The starting design is a 65-residue, three-helix minibinder that lies across the strands and neighboring loops of a GNAT family N-acetyltransferase from Bacillaceae.

Target sequence: MLFQIVNLFPIIAEIDGKPASISGMALFKRPPYPENPQGLEAYILNMYTLPEYRGKGLAGKLLECCIEESKQSGVKRIWLHATEAGEPLYAKMGFIKKNNEMEKFLQEGSKESTPSIQ

Starting binder sequence: MALTDDTIDLFRRRLAETKADPEDLEEFARFYESAAEEEEDPEIGRLNLEIAALILAEVRRRRAQ

Predicted structure:
Amino acid sequence: MLFQIVNLFPIIAEIDGKPASISGMALFKRPPYPENPQGLEAYILNMYTLPEYRGKGLAGKLLECCIEESKQSGVKRIWLHATEAGEPLYAKMGFIKKNNEMEKFLQEGSKESTPSIQ
Amino acid sequence: MALTDDTIDLFRRRLAETKADPEDLEEFARFYESAAEEEEDPEIGRLNLEIAALILAEVRRRRAQ
């Protein structure tokens, strides 16, 4: 399935008029399906907060902005690639982890690798 | 995955409205370049690189003023 990006824009959170954190949204269209008859989806760009502004809840505020902009654009599904550290924030904001992988751990000690079928 | 001219123009306009120092914009661009290097999906990696390039273009614009 090829992505057809139909819109792209940055979302920047500011503190005291200075930018502190950035994300953005790529709106793209997929073939329609029952839960999303228009096929419009948003991919949320990786979020980055400048070091001096970390620990202030900016990632959550930025994500709220992305969600609101997606709703106003008529998007029915939003998704992102999360690190393990980011999962609690996304779960709190109503995101659901979707795994369609079948994995098997082989007995090789403390193996960190995980097979991925995508 | 190709960005249209309208999409690029929108992104540029949104960037021009921010009050960021060029150095902060450069740090954002470096982040997206790094994210592209780590991204396994080539379409998303390409998107990250295009975003970095758009941010750096805004940096160049501000430094020329």

The binder's opening loop and helix 1 follow the target strand from Ile5 to Pro10. Helix 2 sets three aromatic side chains against target Ser21, Ile22 and the loop from Asn46 to Leu50, while helix 3 covers target Leu8, Tyr43 and Leu45. All structures and outcomes here come from computation, not from measurement. Each mutant is made from, and compared with, the best design so far, called the template.

## Mutant 1: position 46

Arg46Glu is predicted to leave binding about the same. This helix 3 position makes no steady contact with the target as either arginine or glutamate, which probably explains why reversing its charge matters so little. The starting design remains the template.

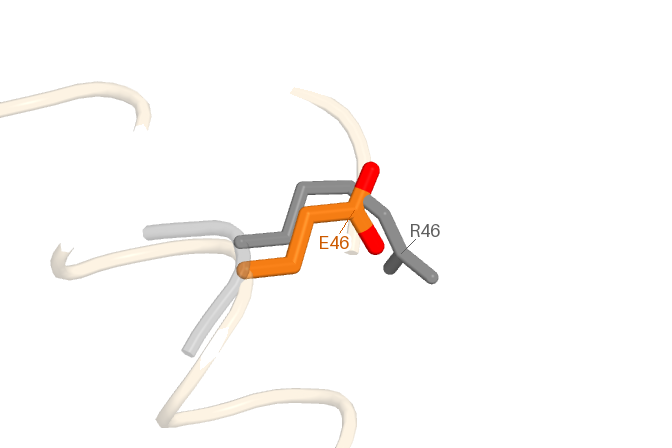
Arg46Glu is shown with the old side chain in gray and the new in orange; target residues, blue in close-ups, are too distant to appear here. In every panel, a dashed line is a polar contact in that particular model; some don't hold up in repeat predictions, and the text doesn't count them.

## Mutant 2: position 19

With Lys19Asn, predicted binding is essentially unchanged. The loop lysine only brushes target Glu14, Gly17 and Pro19, whereas asparagine forms a hydrogen bond to the backbone of Gly17. Elsewhere, binder Glu43 loses contact with target Phe3. The new bond may do little more than replace one to water, and the edit is not kept.

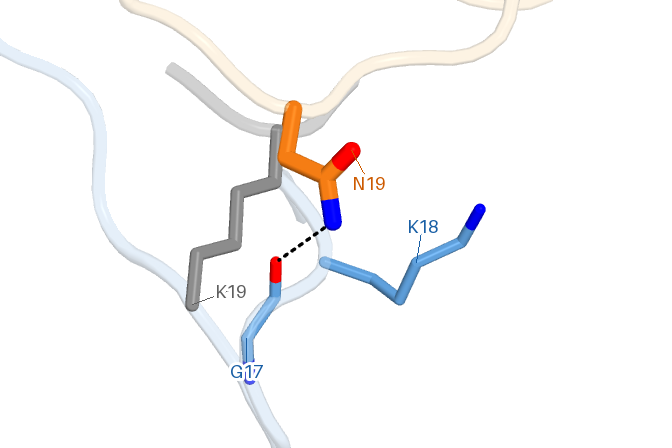
Lys19Asn is shown beside target Gly17 and Lys18.

## Mutant 3: position 51

The Ile51Val mutant is expected to be a stronger binder. In helix 3, isoleucine rests against target Leu8 and Leu45; valine, one carbon smaller, keeps only Leu45 in this model. Binder Phe28 also loses target Pro19, and binder Leu47 loses target Ile5. A smaller side chain may let the helix settle more comfortably, but the contacts alone do not explain the gain. Val51 enters the template.

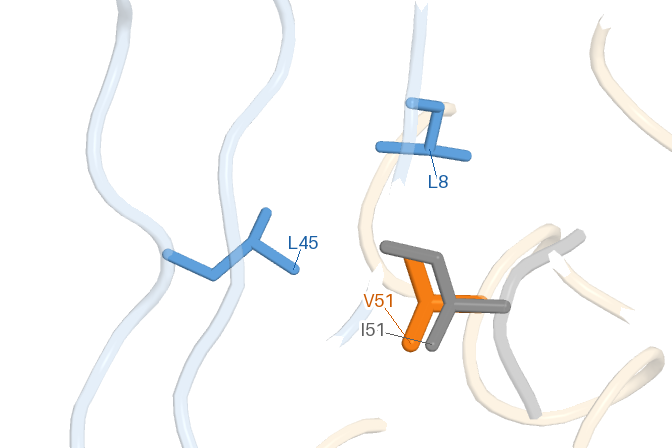
Ile51Val appears with target Leu8 and Leu45.

## Mutant 4: positions 28 and 55

Phe28Ile + Ile55Val is predicted to impair binding. The helix 2 phenylalanine spans target Ser21, Ile22, Tyr48 and Leu50, but isoleucine reaches only Ile22 and Tyr48. In helix 3, position 55 gives up a faint contact with target Ile22, and binder Arg14, Thr18 and Tyr32 each lose a packing partner. Removing the broad ring is a plausible cause, although the two edits are not tested separately. Neither is kept.

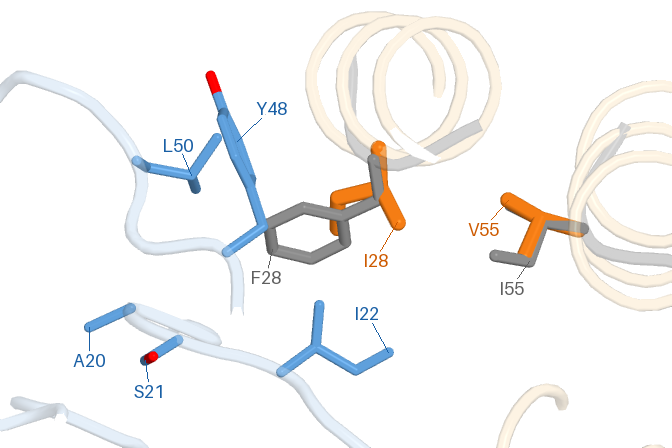
Phe28Ile + Ile55Val is shown with target Ala20, Ser21, Ile22, Tyr48 and Leu50.

## Mutant 5: positions 32 and 47

Tyr32Phe + Leu47Gln is expected to give a far weaker binder. Tyr32, in helix 2, lies against target Ile22, Leu45 and Asn46 and hydrogen-bonds to the Asn46 backbone. Phenylalanine, lacking the hydroxyl, loses that bond and meets Ile22 and Gly24. Binder Leu47, in helix 3, covers target Leu8, Tyr43 and Leu45, of which the polar glutamine retains only Leu8.

The binder also shifts, and despite some new contacts, its Phe11 comes away from target Leu8 and Phe9. The missing bond, an amide in a greasy patch, or both could be responsible. The template stays as it is.

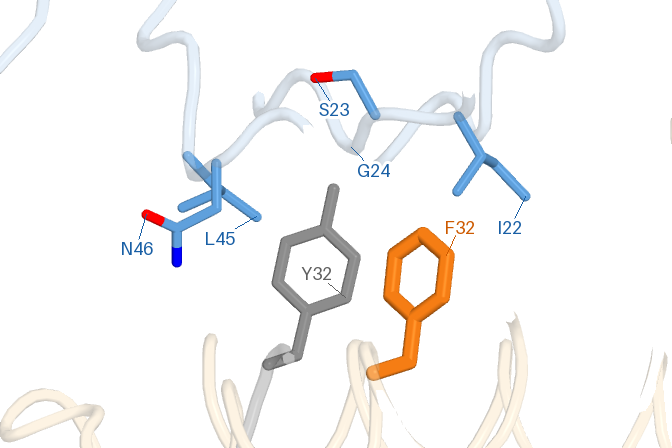
Tyr32Phe is drawn among target Ile22, Ser23, Gly24, Leu45 and Asn46.

## Mutant 6: positions 19 and 28

Lys19Arg + Phe28Asn is predicted to impair binding severely. The mutant cannot be placed on the target with confidence, so there are no new contacts to read. In the template, Lys19 merely grazes target Pro19, while Phe28 bridges target Ser21, Ile22, Tyr48 and Leu50. Trading that ring for a small polar amide is the likelier cause, in line with mutant 4, though Arg19 may contribute. Both edits are dropped.

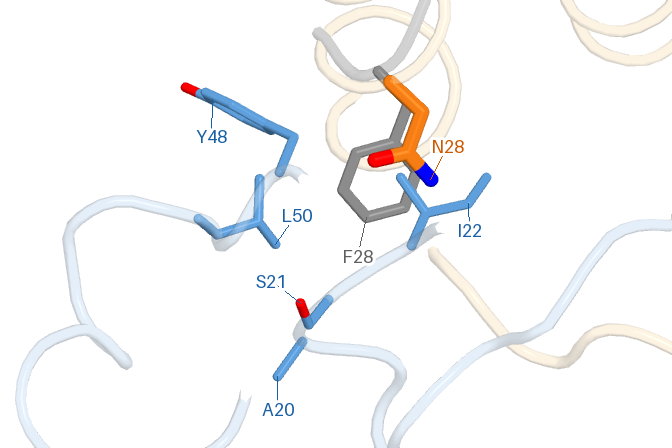
Phe28Asn, with the mutant laid onto the template's pose, is shown near target Ala20, Ser21, Ile22, Tyr48 and Leu50.

## Mutant 7: positions 10 and 19

Leu10Thr + Lys19Asn is predicted to improve binding. In helix 1, Leu10 skims target Asn7 and Leu8, and threonine adds an equally light touch on Phe9. Binder Asn19 brushes target Gly17 and Lys18 as well as Pro19. Such marginal contacts offer no clear explanation. Lys19Asn alone is neutral in the starting design, which hints that Thr10 or the combination matters. Both edits are carried forward.

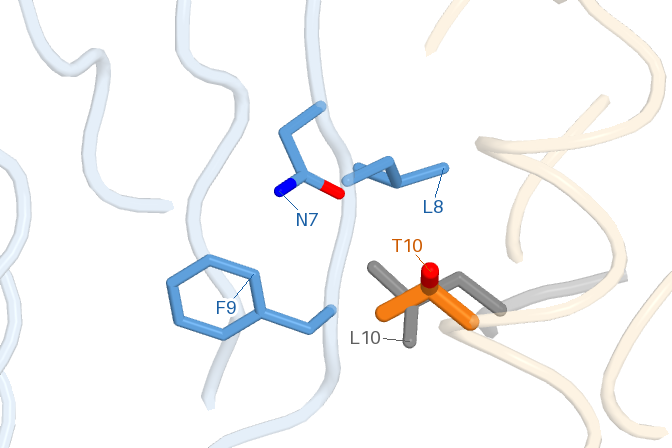
Leu10Thr appears alongside target Asn7, Leu8 and Phe9.

## Mutant 8: position 24

A stronger binder is expected from Asp24Thr. Both side chains sit against target Leu50 from helix 2, but aspartate also holds a negative charge near target Glu52. Neutral threonine probably relieves that repulsion while preserving the packing. Binder Leu3 and Leu15 gain contacts with target Leu8 and Pro10, respectively, although the salt bridge from binder Asp21 to target Lys18 disappears. This mutant becomes the template.

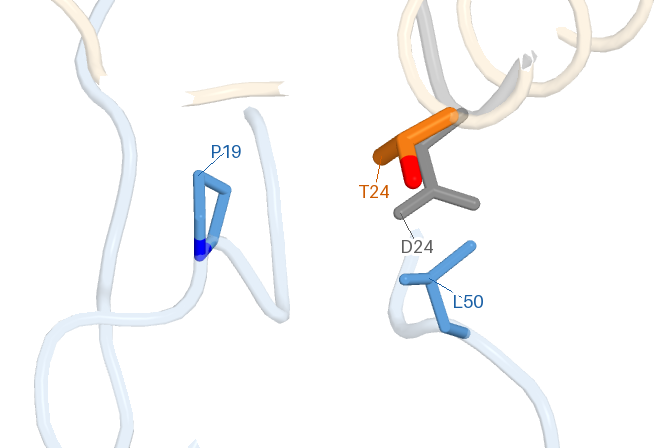
Asp24Thr is shown with target Pro19 and Leu50.

## Mutant 9: positions 14 and 39

The Arg14Tyr + Glu39Gln mutant is expected to be a much weaker binder. Arg14, in helix 1, lies along target Phe9 and Pro10; tyrosine instead meets target Ile12 and Glu14, hydrogen-bonding to the latter. In the binder loop after helix 2, Gln39 lacks the glutamate's hydrogen bond to target His81 and only grazes Leu45 and Asn46. The binder moves, rearranging its contacts around target Asn7 and Leu8. The new bonds apparently fail to make up for the old arrangement, but neither edit can be singled out, and neither is kept.

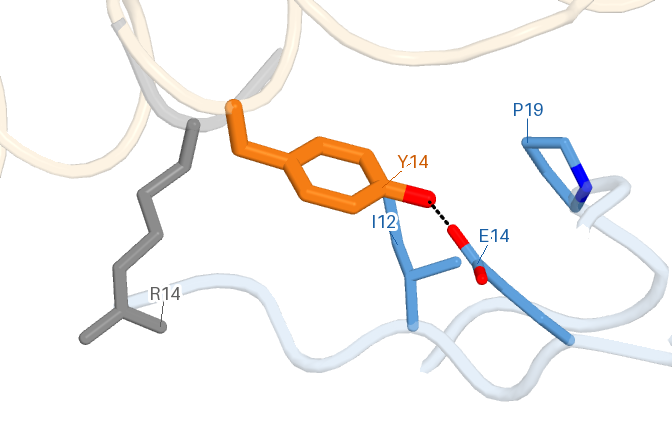
Arg14Tyr, with the old binder laid onto the new pose, is shown near target Ile12, Glu14 and Pro19.

## Mutant 10: positions 7 and 47

Thr7Asp + Leu47Val is predicted to impair binding. In helix 1, Thr7 packs against target Asn7 and Leu8, whereas aspartate contacts Val6 and makes a backbone-to-backbone hydrogen bond with Leu8. Shortening binder Leu47 turns its packing against target Leu8, Tyr43 and Leu45 into a few glancing contacts. Other contacts come and go. An underfilled patch or a charge beside a largely nonpolar strand could account for the result, and the template is unchanged.

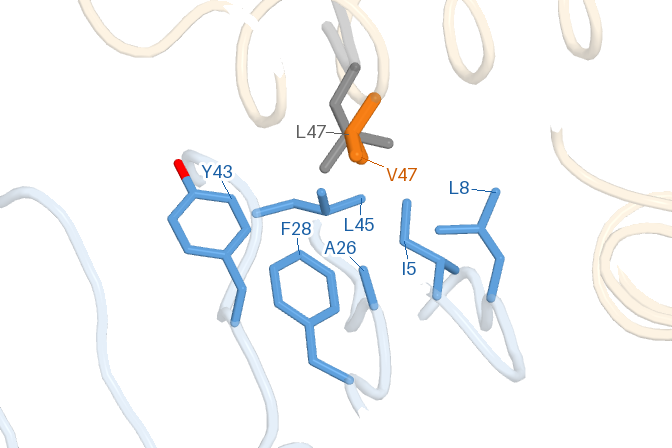
Leu47Val is drawn with the target's Ile5, Leu8, Ala26, Phe28, Tyr43 and Leu45.

## Mutant 11: position 3

Leu3Ala is expected to make a weaker binder. From the opening loop, leucine reaches target Ile5 and Leu8, while alanine makes no lasting contact. Binder Leu15 also loses target Pro10. Even this near the chain's end, hydrophobic coverage seems to count, so Leu3 stays.

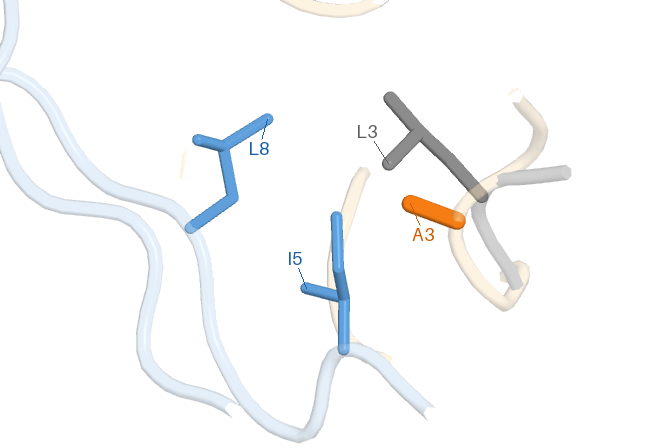
Leu3Ala appears beside target Ile5 and Leu8.

## Mutant 12: position 15

Leu15Met makes no appreciable difference to predicted binding. Either side chain reaches target Pro10 from helix 1, and binder Met1 picks up a contact with target Phe3. Two nonpolar residues of similar size appear to do the same job here. The template retains leucine.

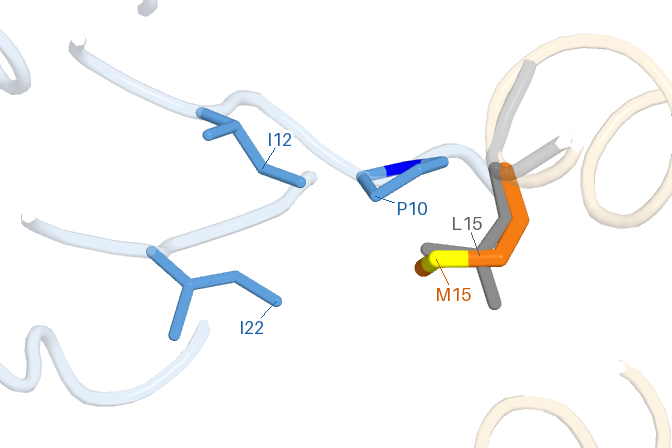
Leu15Met is shown with target Pro10, Ile12 and Ile22.

## Mutant 13: positions 11 and 31

Phe11Met + Phe31Asn is predicted to impair binding greatly. Methionine keeps the helix 1 ring's partners, target Leu8, Phe9 and Pro10. In helix 2, Phe31 covers target Asn46, Met47 and Tyr48; asparagine hydrogen-bonds to Asn46 and retains Tyr48 but loses Met47. Despite gains elsewhere, binder Thr24, Tyr32 and Glu39 lose their links to target Leu50, Leu45 and His81, respectively. The contacts point toward position 31, though methionine may also fill its site less well than a ring. Both edits are discarded.

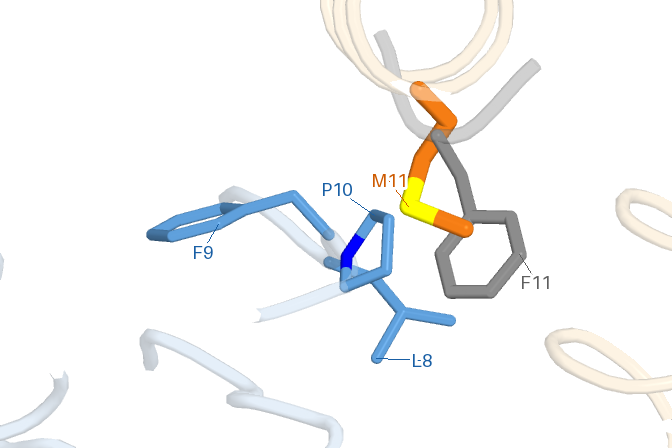
Phe11Met is drawn against target Leu8, Phe9 and Pro10.

## Mutant 14: position 47

With Leu47Phe, the design is expected to be a far weaker binder. The ring keeps leucine's partners, target Leu8, Tyr43 and Leu45, and adds Ile5 and Ala26. However, binder Val51, which reaches target Leu8 in the current template, loses that contact. The ring may be too bulky to let helix 3 sit well: touching more residues need not mean fitting better. Leu47 is retained.

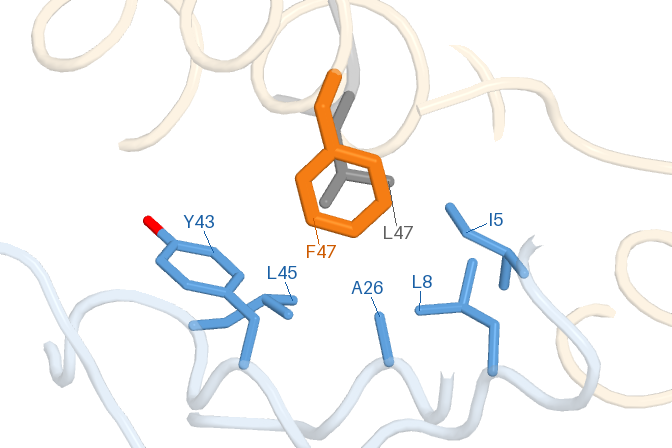
Leu47Phe is shown among target Ile5, Leu8, Ala26, Tyr43 and Leu45.

## Mutant 15: position 14

Arg14Trp is predicted to impair binding. Tryptophan lies against target Phe9 and Pro10 as arginine does, but binder Leu15 loses its contact with Pro10. The edit also removes a positive charge near target Glu69, arginine's salt-bridge partner in the starting model. Either added bulk or lost attraction could matter, and the template keeps Arg14.

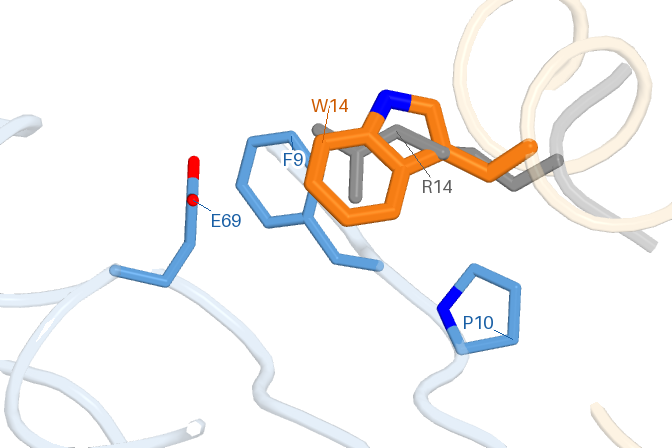
Arg14Trp appears with target Phe9, Pro10 and Glu69.

## Mutant 16: positions 7 and 18

Thr7Val + Thr18Ser is predicted to improve binding. Valine keeps threonine's branched shape but swaps its hydroxyl for a methyl, and its packing extends from target Asn7 and Leu8 to include Ile5 and Val6. In the loop after helix 1, Thr18 rests on target Ile12, whereas serine only brushes Ile12 and Pro19. Binder Leu3 loses target Leu8. Better nonpolar coverage by Val7 is a reasonable explanation, though neither edit is tested alone. Both are kept.

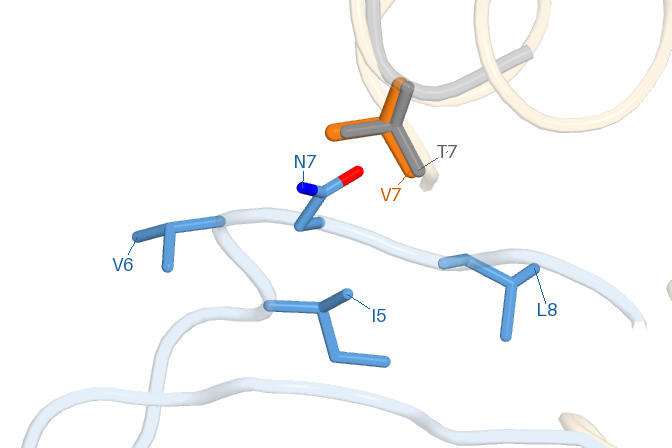
Thr7Val is shown along target Ile5, Val6, Asn7 and Leu8.

## The final design

Mutant 16 is the best design overall and is expected to be a far stronger binder than the starting design. It carries Thr7Val + Leu10Thr + Thr18Ser + Lys19Asn + Asp24Thr + Ile51Val, and its interface is predicted with confidence.

Final binder sequence: MALTDDVIDTFRRRLAESNADPETLEEFARFYESAAEEEEDPEIGRLNLEVAALILAEVRRRRAQ

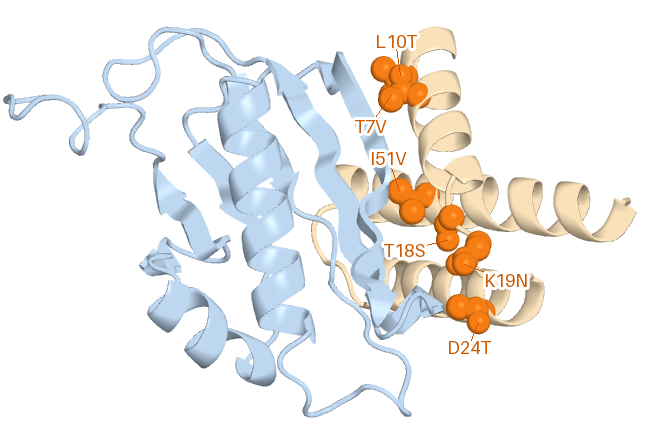
The final complex is shown with the target in pale blue, the binder in pale orange and the side chains that differ from the start as orange spheres.

## What this target wants from a binder

Along the target strand from Ile5 to Pro10, the predictions favor nonpolar coverage by binder Leu3, Val7, Phe11 and leucine or methionine at position 15. Beside them, they favor Arg14, which in the final model both packs against the strand and forms a salt bridge with target Glu69.

Across target Ile22 and the loop from Leu45 to Leu50, the favored designs keep the binder's aromatic Phe28, Phe31 and Tyr32. They also keep hydrogen bonds from binder Tyr32 to the target Asn46 backbone, binder Glu27 to target Tyr48, and binder Glu39 to target His81. Support for these residues, as for Val7 and Phe11, comes from modelled contacts or paired edits. Single edits more directly favor neutral Thr24 near target Glu52 and modest aliphatic side chains, Leu47 and Val51, over target Leu8 and Leu45.

On the binder, the predictions argue against trimming Leu3 to alanine, placing an aromatic ring at position 14 or 47, or leaving a negative charge at position 24. More tentatively, they disfavor a shorter or polar residue at 47, loss of the ring at 28 or 31, and loss of the hydroxyl at 32.